# Substitutions in an antibody Fv against a DUF3284 domain-containing protein

Target, a DUF3284 domain-containing protein: MNTFKTEVLLKYSAKDIFNIFTKSARLNFPNFNEKKAVGTFVQQKNNKRFKVEITNFEKNRVYEIKTSNKRESTITRYELVHIDLENTKLIFIESESKRNIFGKINSALVRVLFGKRQPEEFNKFIKKLEMELENNSVNL

Starting Fv: VH: EVQLQQSGAELVKPGASVKLSCKASGYTFTIKYFYWVKQRPGQGPEWIGEIRTSTGYAKFNEKFKSKATLTVDKSSSTAYIQLSSLTSEDSAVYYCSSENPYDPSERGLAYWGQGTTLTVSS VL: DVVMTQTPKFLLVSAGDRVTITCKASQSVYSQLAWYQQKPGQSPKLLIYYASNRYTGVPDRFTGSGYGTDFTFTISAVQAEDLAVYFCQQLNSLSPTFGGGTKLEIK

The predicted pose of the binder on its target:
Amino acid sequence: MNTFKTEVLLKYSAKDIFNIFTKSARLNFPNFNEKKAVGTFVQQKNNKRFKVEITNFEKNRVYEIKTSNKRESTITRYELVHIDLENTKLIFIESESKRNIFGKINSALVRVLFGKRQPEEFNKFIKKLEMELENNSVNL
Amino acid sequence: EVQLQQSGAELVKPGASVKLSCKASGYTFTIKYFYWVKQRPGQGPEWIGEIRTSTGYAKFNEKFKSKATLTVDKSSSTAYIQLSSLTSEDSAVYYCSSENPYDPSERGLAYWGQGTTLTVSS
Amino acid sequence: DVVMTQTPKFLLVSAGDRVTITCKASQSVYSQLAWYQQKPGQSPKLLIYYASNRYTGVPDRFTGSGYGTDFTFTISAVQAEDLAVYFCQQLNSLSPTFGGGTKLEIK
């Protein structure tokens, strides 16, 4: 099992960050219900026939997705650690339980699983996340 | 095109206090945080602290907690640092800085004031 | 506090030389590292953020790399205008700390 773990300090509240995760879940899972999020899934109809499932959803703390088929699975986990009102540590954990995986994983939170490029992909994700956070903080 | 304009050089006696200013200008965004940095000749910079413009909430390097006070005037986009009980160890250039308010993903101090030289001598 | 140990403190090189400067963090800062250039009598300028991303307008000869605790800043072919002090900063803690700086001089 290959695991990539990294973290970043974000100068935003855990609530604001998690609201982006909730928005992403609402867009990507047609039957998403925030109060019963765990177990919500969608079946991707592509060559690989991946199932994308929410495996953990703890408001303002944890968002976790499993992308799997019969041969392979990837677990992508976001943890938020409250530091203060304006600062949150985002911990990113991605675990691959089998051989190399190609193809798309949830487009809002997509990760490329070639191992050696994961820090670069995480930096791209953080750039997108911070832009979304700043857009939401300007005039509600 | 954010610009940070700092107040002029100060020559002060030991034991005094001084208040330095940093005025931000630019049309499209308000500076979210002002950062303050101390730099002595031949030494690396030291982060003093930061203040959030919208709330006035300040955080400090523990080394400077009893030395520095940060304030901000939202209406003029001006940040202030007050240094108290001055000694010769406080003689340095003091910078204000900010991250890029137009792209928060560029994590780093993109904008810097010109610096204010503080000289503490008897 | 995260201590940033920067080496070397001083470099004297010829124009066209390759320059390498390192920063080591006392604990992992992941990719949260910036590099700055400070020319004589000037304020610092941001060169690199997220360990390896060039800031807008920064020439290609300036590159950064690293992850975790070990970071490298490189100037591929030094020009006379690159005479400056260079320093790193970690941004993965509430107290973002700087390296001690490297003075670069050109013969």

The site spanned the target's strand around Lys5 to Leu10, the adjoining Lys11, an acidic patch at Asp84 and Glu86, and a helical face from Pro119 to Glu134. The heavy chain mostly paired with charged residues, while the light chain lay along the strand and the nearby helix.

Nothing was measured experimentally: all structures and binding effects were computational predictions. Residues labelled heavy or light belong to the antibody, and numbering is sequential along each chain.

## Heavy R52D + light Y30L + light S31K

Heavy Arg52 formed a salt bridge with target Glu86. Light Tyr30 rested on target Thr6 and Glu7, hydrogen-bonding to the latter, and light Ser31 grazed target Pro119 and Asn123. The mutant ranked far lower than the starting sequence and was dropped.

It could not be placed reliably on the target, so its contacts were unknown. Aspartate facing target Glu86 may have caused repulsion, but no substitution could be singled out.

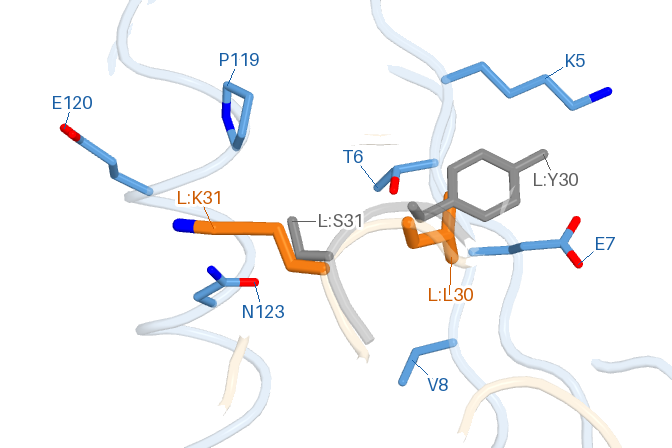
Light Y30L + S31K, laid onto the parent's pose near target Thr6, Glu7, Pro119 and Asn123, with old side chains gray, new ones orange and target residues blue. The close-ups each come from a single predicted structure, whose polar contacts are dashed; the description keeps to bonds found in a majority of the models.

## Heavy R52K

Lysine replaced heavy Arg52, the CDR-H2 partner of target Glu86. The ranking hardly moved, and the parent sequence stayed.

Lysine kept the packing and salt bridge, although heavy Tyr33 lost its hydrogen bond to the same glutamate. Either positive side chain apparently suited this acidic patch.

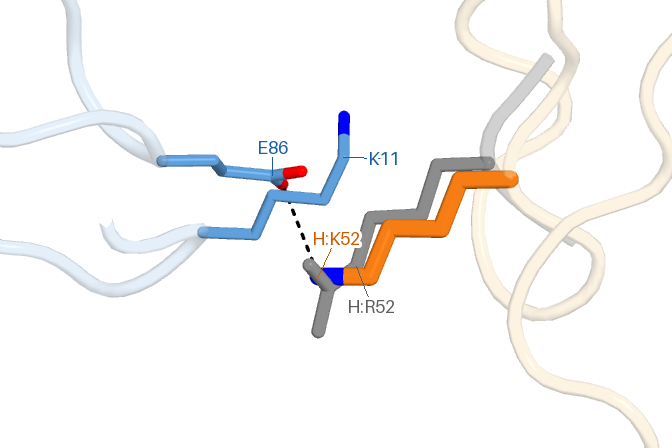
Heavy R52K with target Lys11 and Glu86.

## Heavy Y57R + heavy S105G

Heavy Tyr57 in CDR-H2 only brushed target Glu86, and heavy Ser105 in CDR-H3 sat against target Lys127. This pair ranked higher and became the parent sequence.

Heavy Arg57 added a salt bridge to target Glu86, while heavy Gly105 made only faint contact with the helix. Light Tyr49 gained a hydrogen bond to target Lys127, and light Tyr67 lost one to the backbone of target Lys5. The new charge pair was a plausible cause, though its effect was not separated from the glycine's.

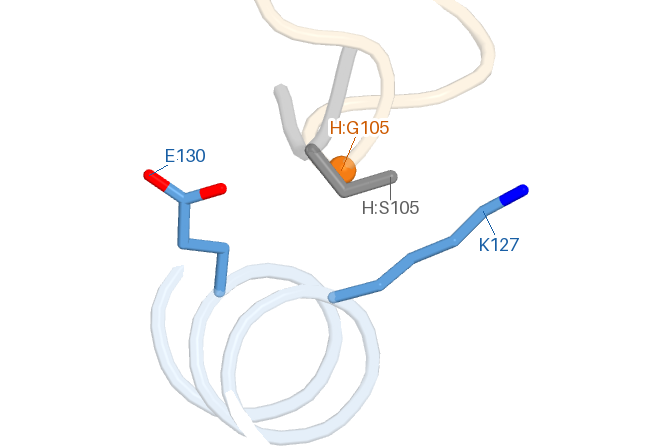
Heavy S105G with target Lys127 and Glu130.

## Light Y50L

In the new parent, light Tyr50 in CDR-L2 lay against target Asn123 and hydrogen-bonded to target Glu130. Leucine ranked level with it and was not kept.

The contact with target Asn123 survived without the hydrogen bond. Light Tyr49 also lost its bond to target Lys127, while light Leu94 gained contact with target Leu9. The tyrosine hydroxyl seemed dispensable.

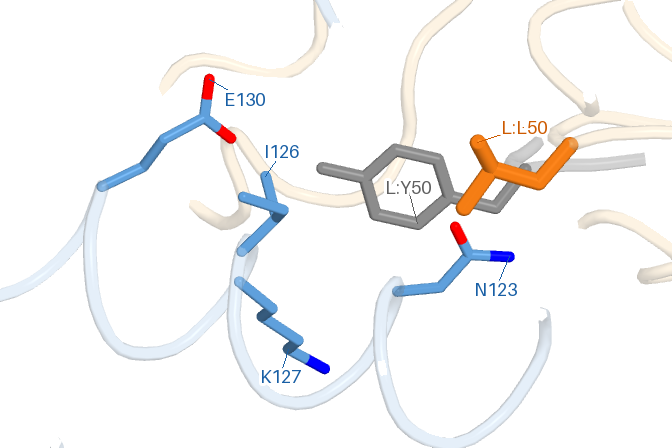
Light Y50L with target Asn123, Ile126, Lys127 and Glu130.

## Light Y50W

The same light Tyr50, touching target Asn123 and Glu130, was changed to tryptophan. No real difference in rank followed, so tyrosine remained.

The larger ring reached target Ile126 as well as Asn123, but gave up the bond to Glu130. Light Tyr49 and Leu94 responded as they had with leucine. Several bulky side chains could apparently cover this part of the helix about equally well.

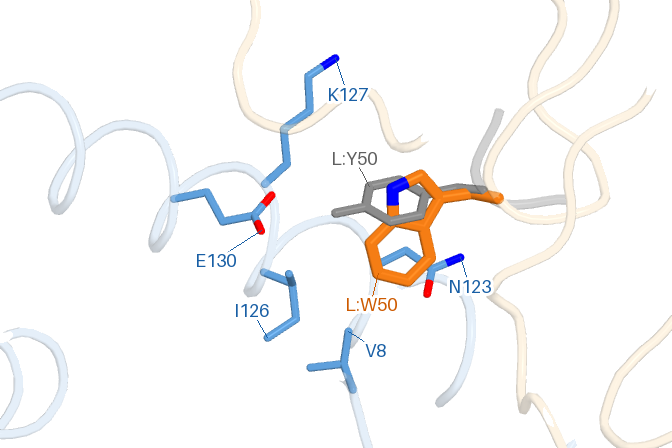
Light Y50W with target Val8, Asn123, Ile126, Lys127 and Glu130.

## Light Q32M

Light Gln32 in CDR-L1 leaned on target Val8. With methionine there, the mutant ranked higher and was carried forward.

Methionine met the same valine, and a nonpolar side chain probably suited that surface better than an amide. Elsewhere, light Asn92 gained a hydrogen bond to the backbone of target Glu7, as light Tyr30 lost its bond to that residue. Heavy Arg57 settled against target Glu86, and light Leu94 against target Leu9.

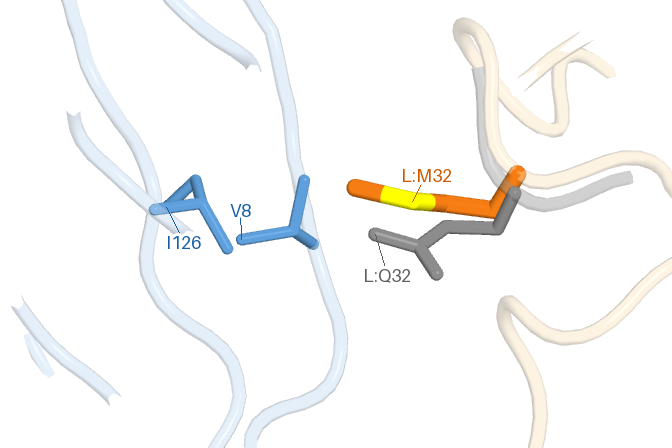
Light Q32M with target Val8 and Ile126.

## Light N92L

Light Asn92 in CDR-L3 hydrogen-bonded to the target backbone at Glu7 and Leu9 and touched Val8 between them. The leucine mutant ranked lower, leaving the parent sequence in place.

Leucine contacted only target Glu7. New contacts from light Tyr30 and heavy Pro104 did not make up the difference. The likely cost was giving up both the backbone bonds and the valine contact without an adequate replacement.

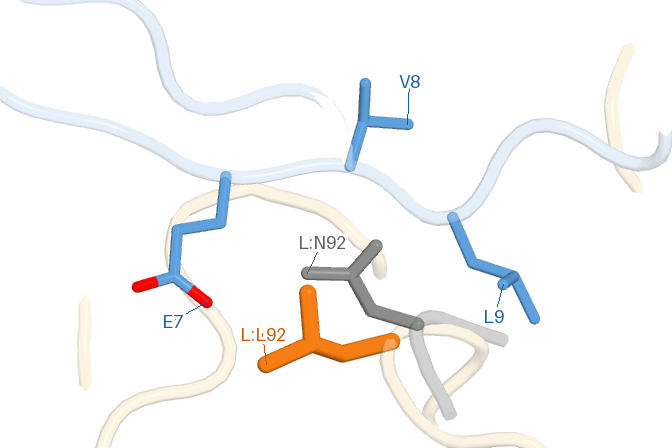
Light N92L with target Glu7, Val8 and Leu9.

## Heavy R52K + light Y50E + light L94I

Heavy Arg52 paired with target Glu86, light Tyr50 covered target Asn123, and light Leu94 touched target Leu9 and Asn87. Together the substitutions ranked lower and were discarded.

Heavy Lys52 and light Glu50 scarcely reached their partners, whereas light Ile94 kept the old contacts and added target Ile83. Since the lysine had been neutral in an earlier parent, suspicion fell on the glutamate, which removed packing and brought negative charge toward a helix bearing several glutamates. Its effect was not isolated.

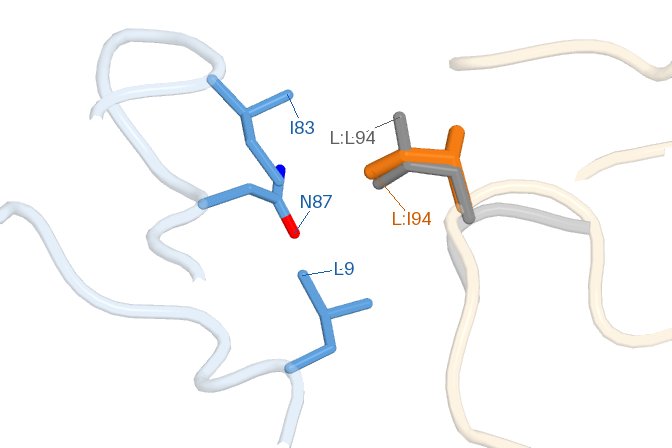
Light L94I with target Leu9, Ile83 and Asn87.

## Heavy Y35F + heavy R107Y

Heavy Tyr35 was marginally in contact with target Lys11. Heavy Arg107 linked the target's strand and helix, with a hydrogen bond to the Leu9 backbone and a salt bridge to Glu130. The result ranked far lower, and neither substitution was kept.

Heavy Phe35 remained marginal. Heavy Tyr107 lay against target Ile126 and Glu130 and hydrogen-bonded to the latter, but the charge pair and backbone bond were gone. Light Asn92 also lost contact with target Val8. Losing the arginine was the likelier cause, although the missing hydroxyl at heavy 35 could have contributed.

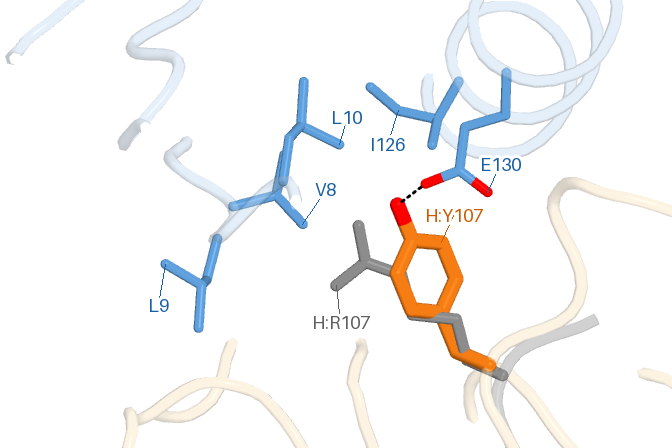
Heavy R107Y with target Val8, Leu9, Leu10, Ile126 and Glu130.

## Light Y30F + light M32W + light N92I

Light Tyr30 touched target Thr6, and light Met32 touched target Val8. Light Asn92 also met that valine and bonded to the backbone on either side. The combination ranked higher and took over as the parent sequence.

Light Trp32 hydrogen-bonded to the backbone of target Glu7 and reached both Val8 and Phe122. Light Phe30 covered target Thr6 and Glu7, and light Ile92 covered target Glu7 and Val8. Light Tyr50 gained packing and a backbone bond at target Pro119, while heavy Pro104 lost contact with target Glu134.

Unlike the earlier leucine, isoleucine at light 92 kept the valine contact, and tryptophan now supplied a bond to the strand. This may have made the asparagine expendable, but the gain could be assigned only to the set.

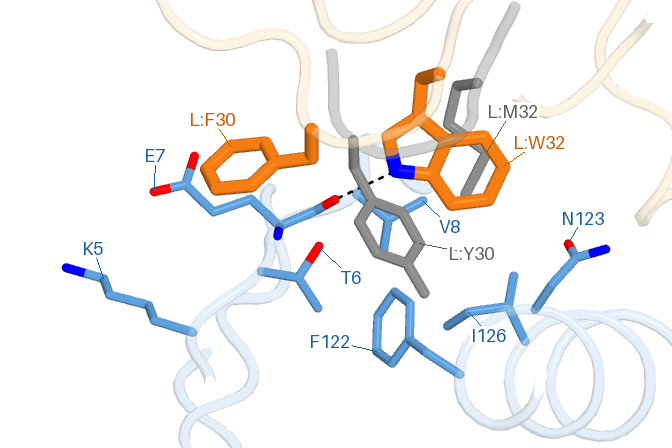
Light Y30F + M32W with target Thr6, Glu7, Val8 and Phe122.

## Light S31Y

Light Ser31, which just skimmed target Pro119, became tyrosine. This mutant ranked lower, so serine stayed.

The ring contacted target Phe4, Pro119 and Asn123, hydrogen-bonding to the last, and further contacts appeared elsewhere. However, light Tyr50 and the framework residue light Tyr67 both lost their hold on target Pro119. The added bulk probably displaced interactions worth more than those it made.

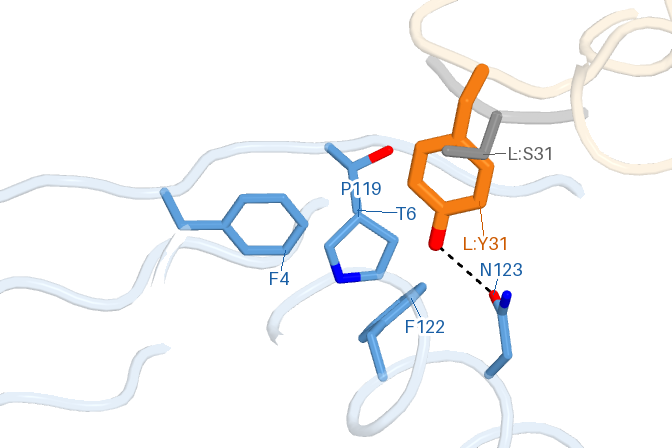
Light S31Y with target Phe4, Thr6, Pro119, Phe122 and Asn123.

## Heavy D103L + light F30P

Heavy Asp103 formed a salt bridge with target Lys127, and light Phe30 lay over target Thr6 and Glu7. The rank was essentially unchanged, and the parent sequence was retained.

Heavy Leu103 found no lasting contact, and light Pro30 kept only target Glu7. New hydrogen bonds, from the heavy Gly105 backbone to target Glu130 and from light Tyr67 to target Thr6, may have offset the losses.

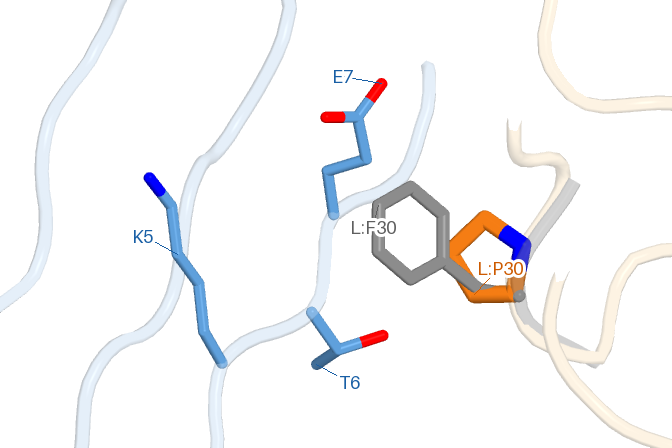
Light F30P with target Lys5, Thr6 and Glu7.

## Heavy R52H + light S93D + light L94V

Heavy Arg52 was salt-bridged to target Glu86, light Ser93 grazed target Leu9, and light Leu94 rested on target Leu9 and Asn87. The mutant ranked alongside the parent sequence and did not replace it.

Heavy His52 touched target Glu86 without a salt bridge, perhaps tolerably because heavy Arg57 supplied one. Light Asp93 stayed peripheral, and light Val94 preserved the leucine's contacts while adding target Ile83.

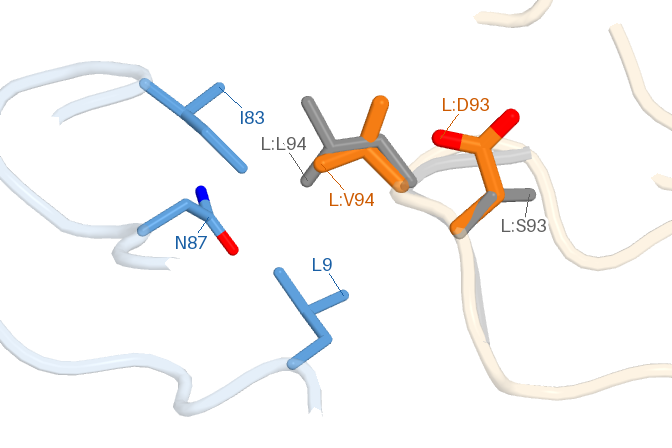
Light S93D + L94V with target Leu9, Ile83 and Asn87.

## Heavy P104R

Heavy Pro104 in CDR-H3 sat against target Glu130. Arginine left the ranking about where it was and was not adopted.

It kept that contact and added a salt bridge to target Glu134. The contacts did not explain why this brought no gain.

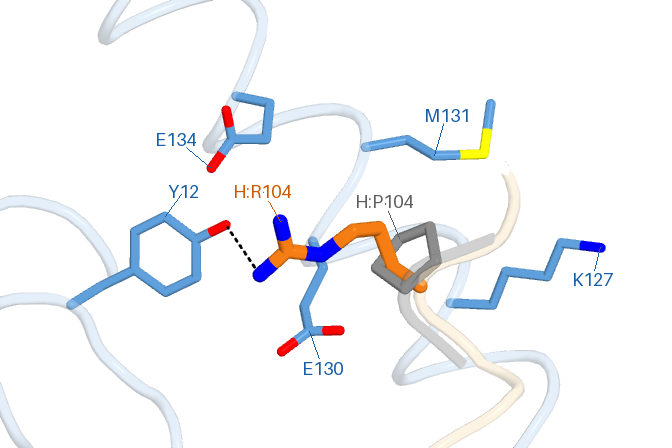
Heavy P104R with target Tyr12, Lys127, Glu130, Met131 and Glu134.

## The final sequence

The best design overall carried heavy Y57R + S105G and light Y30F + Q32W + N92I. It ranked far higher than the start, and its interface was predicted with confidence.

Final Fv: VH: EVQLQQSGAELVKPGASVKLSCKASGYTFTIKYFYWVKQRPGQGPEWIGEIRTSTGRAKFNEKFKSKATLTVDKSSSTAYIQLSSLTSEDSAVYYCSSENPYDPGERGLAYWGQGTTLTVSS VL: DVVMTQTPKFLLVSAGDRVTITCKASQSVFSWLAWYQQKPGQSPKLLIYYASNRYTGVPDRFTGSGYGTDFTFTISAVQAEDLAVYFCQQLISLSPTFGGGTKLEIK

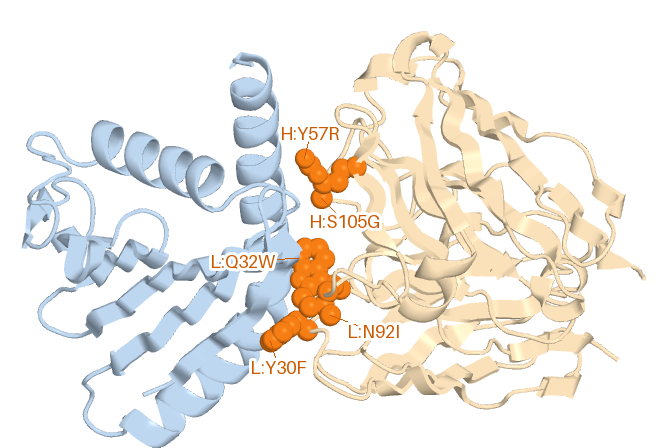
The whole final complex, with the target pale blue, the Fv pale orange and side chains that differ from the start as orange spheres.

## What the predictions favored

On the heavy chain, the predictions favored complementary charge. Heavy Arg52 and Arg57 faced target Glu86, while heavy Lys59, Glu50 and Lys32, never varied, paired with target Asp84, Lys11 and Glu134 respectively. Heavy Arg107, spanning the target's Leu9 backbone and Glu130, appeared especially worth keeping.

On the light chain, they favored nonpolar cover around target Val8 together with hydrogen bonding to the strand backbone. Light Trp32 with Phe30 and Ile92 was the best arrangement tried. Light 31 did better as a small residue, light 50 accepted bulky uncharged ones, and light 94 kept its contacts with each branched hydrophobic residue tested.

The predictions argued against crowding target Pro119 with tyrosine at light 31, and against removing the backbone bonds of light Asn92 without compensation. Acidic residues at heavy 52 or light 50 and loss of heavy Arg107 also looked unfavorable, though these were seen only in combinations. Extra contacts alone did not reliably improve predicted binding.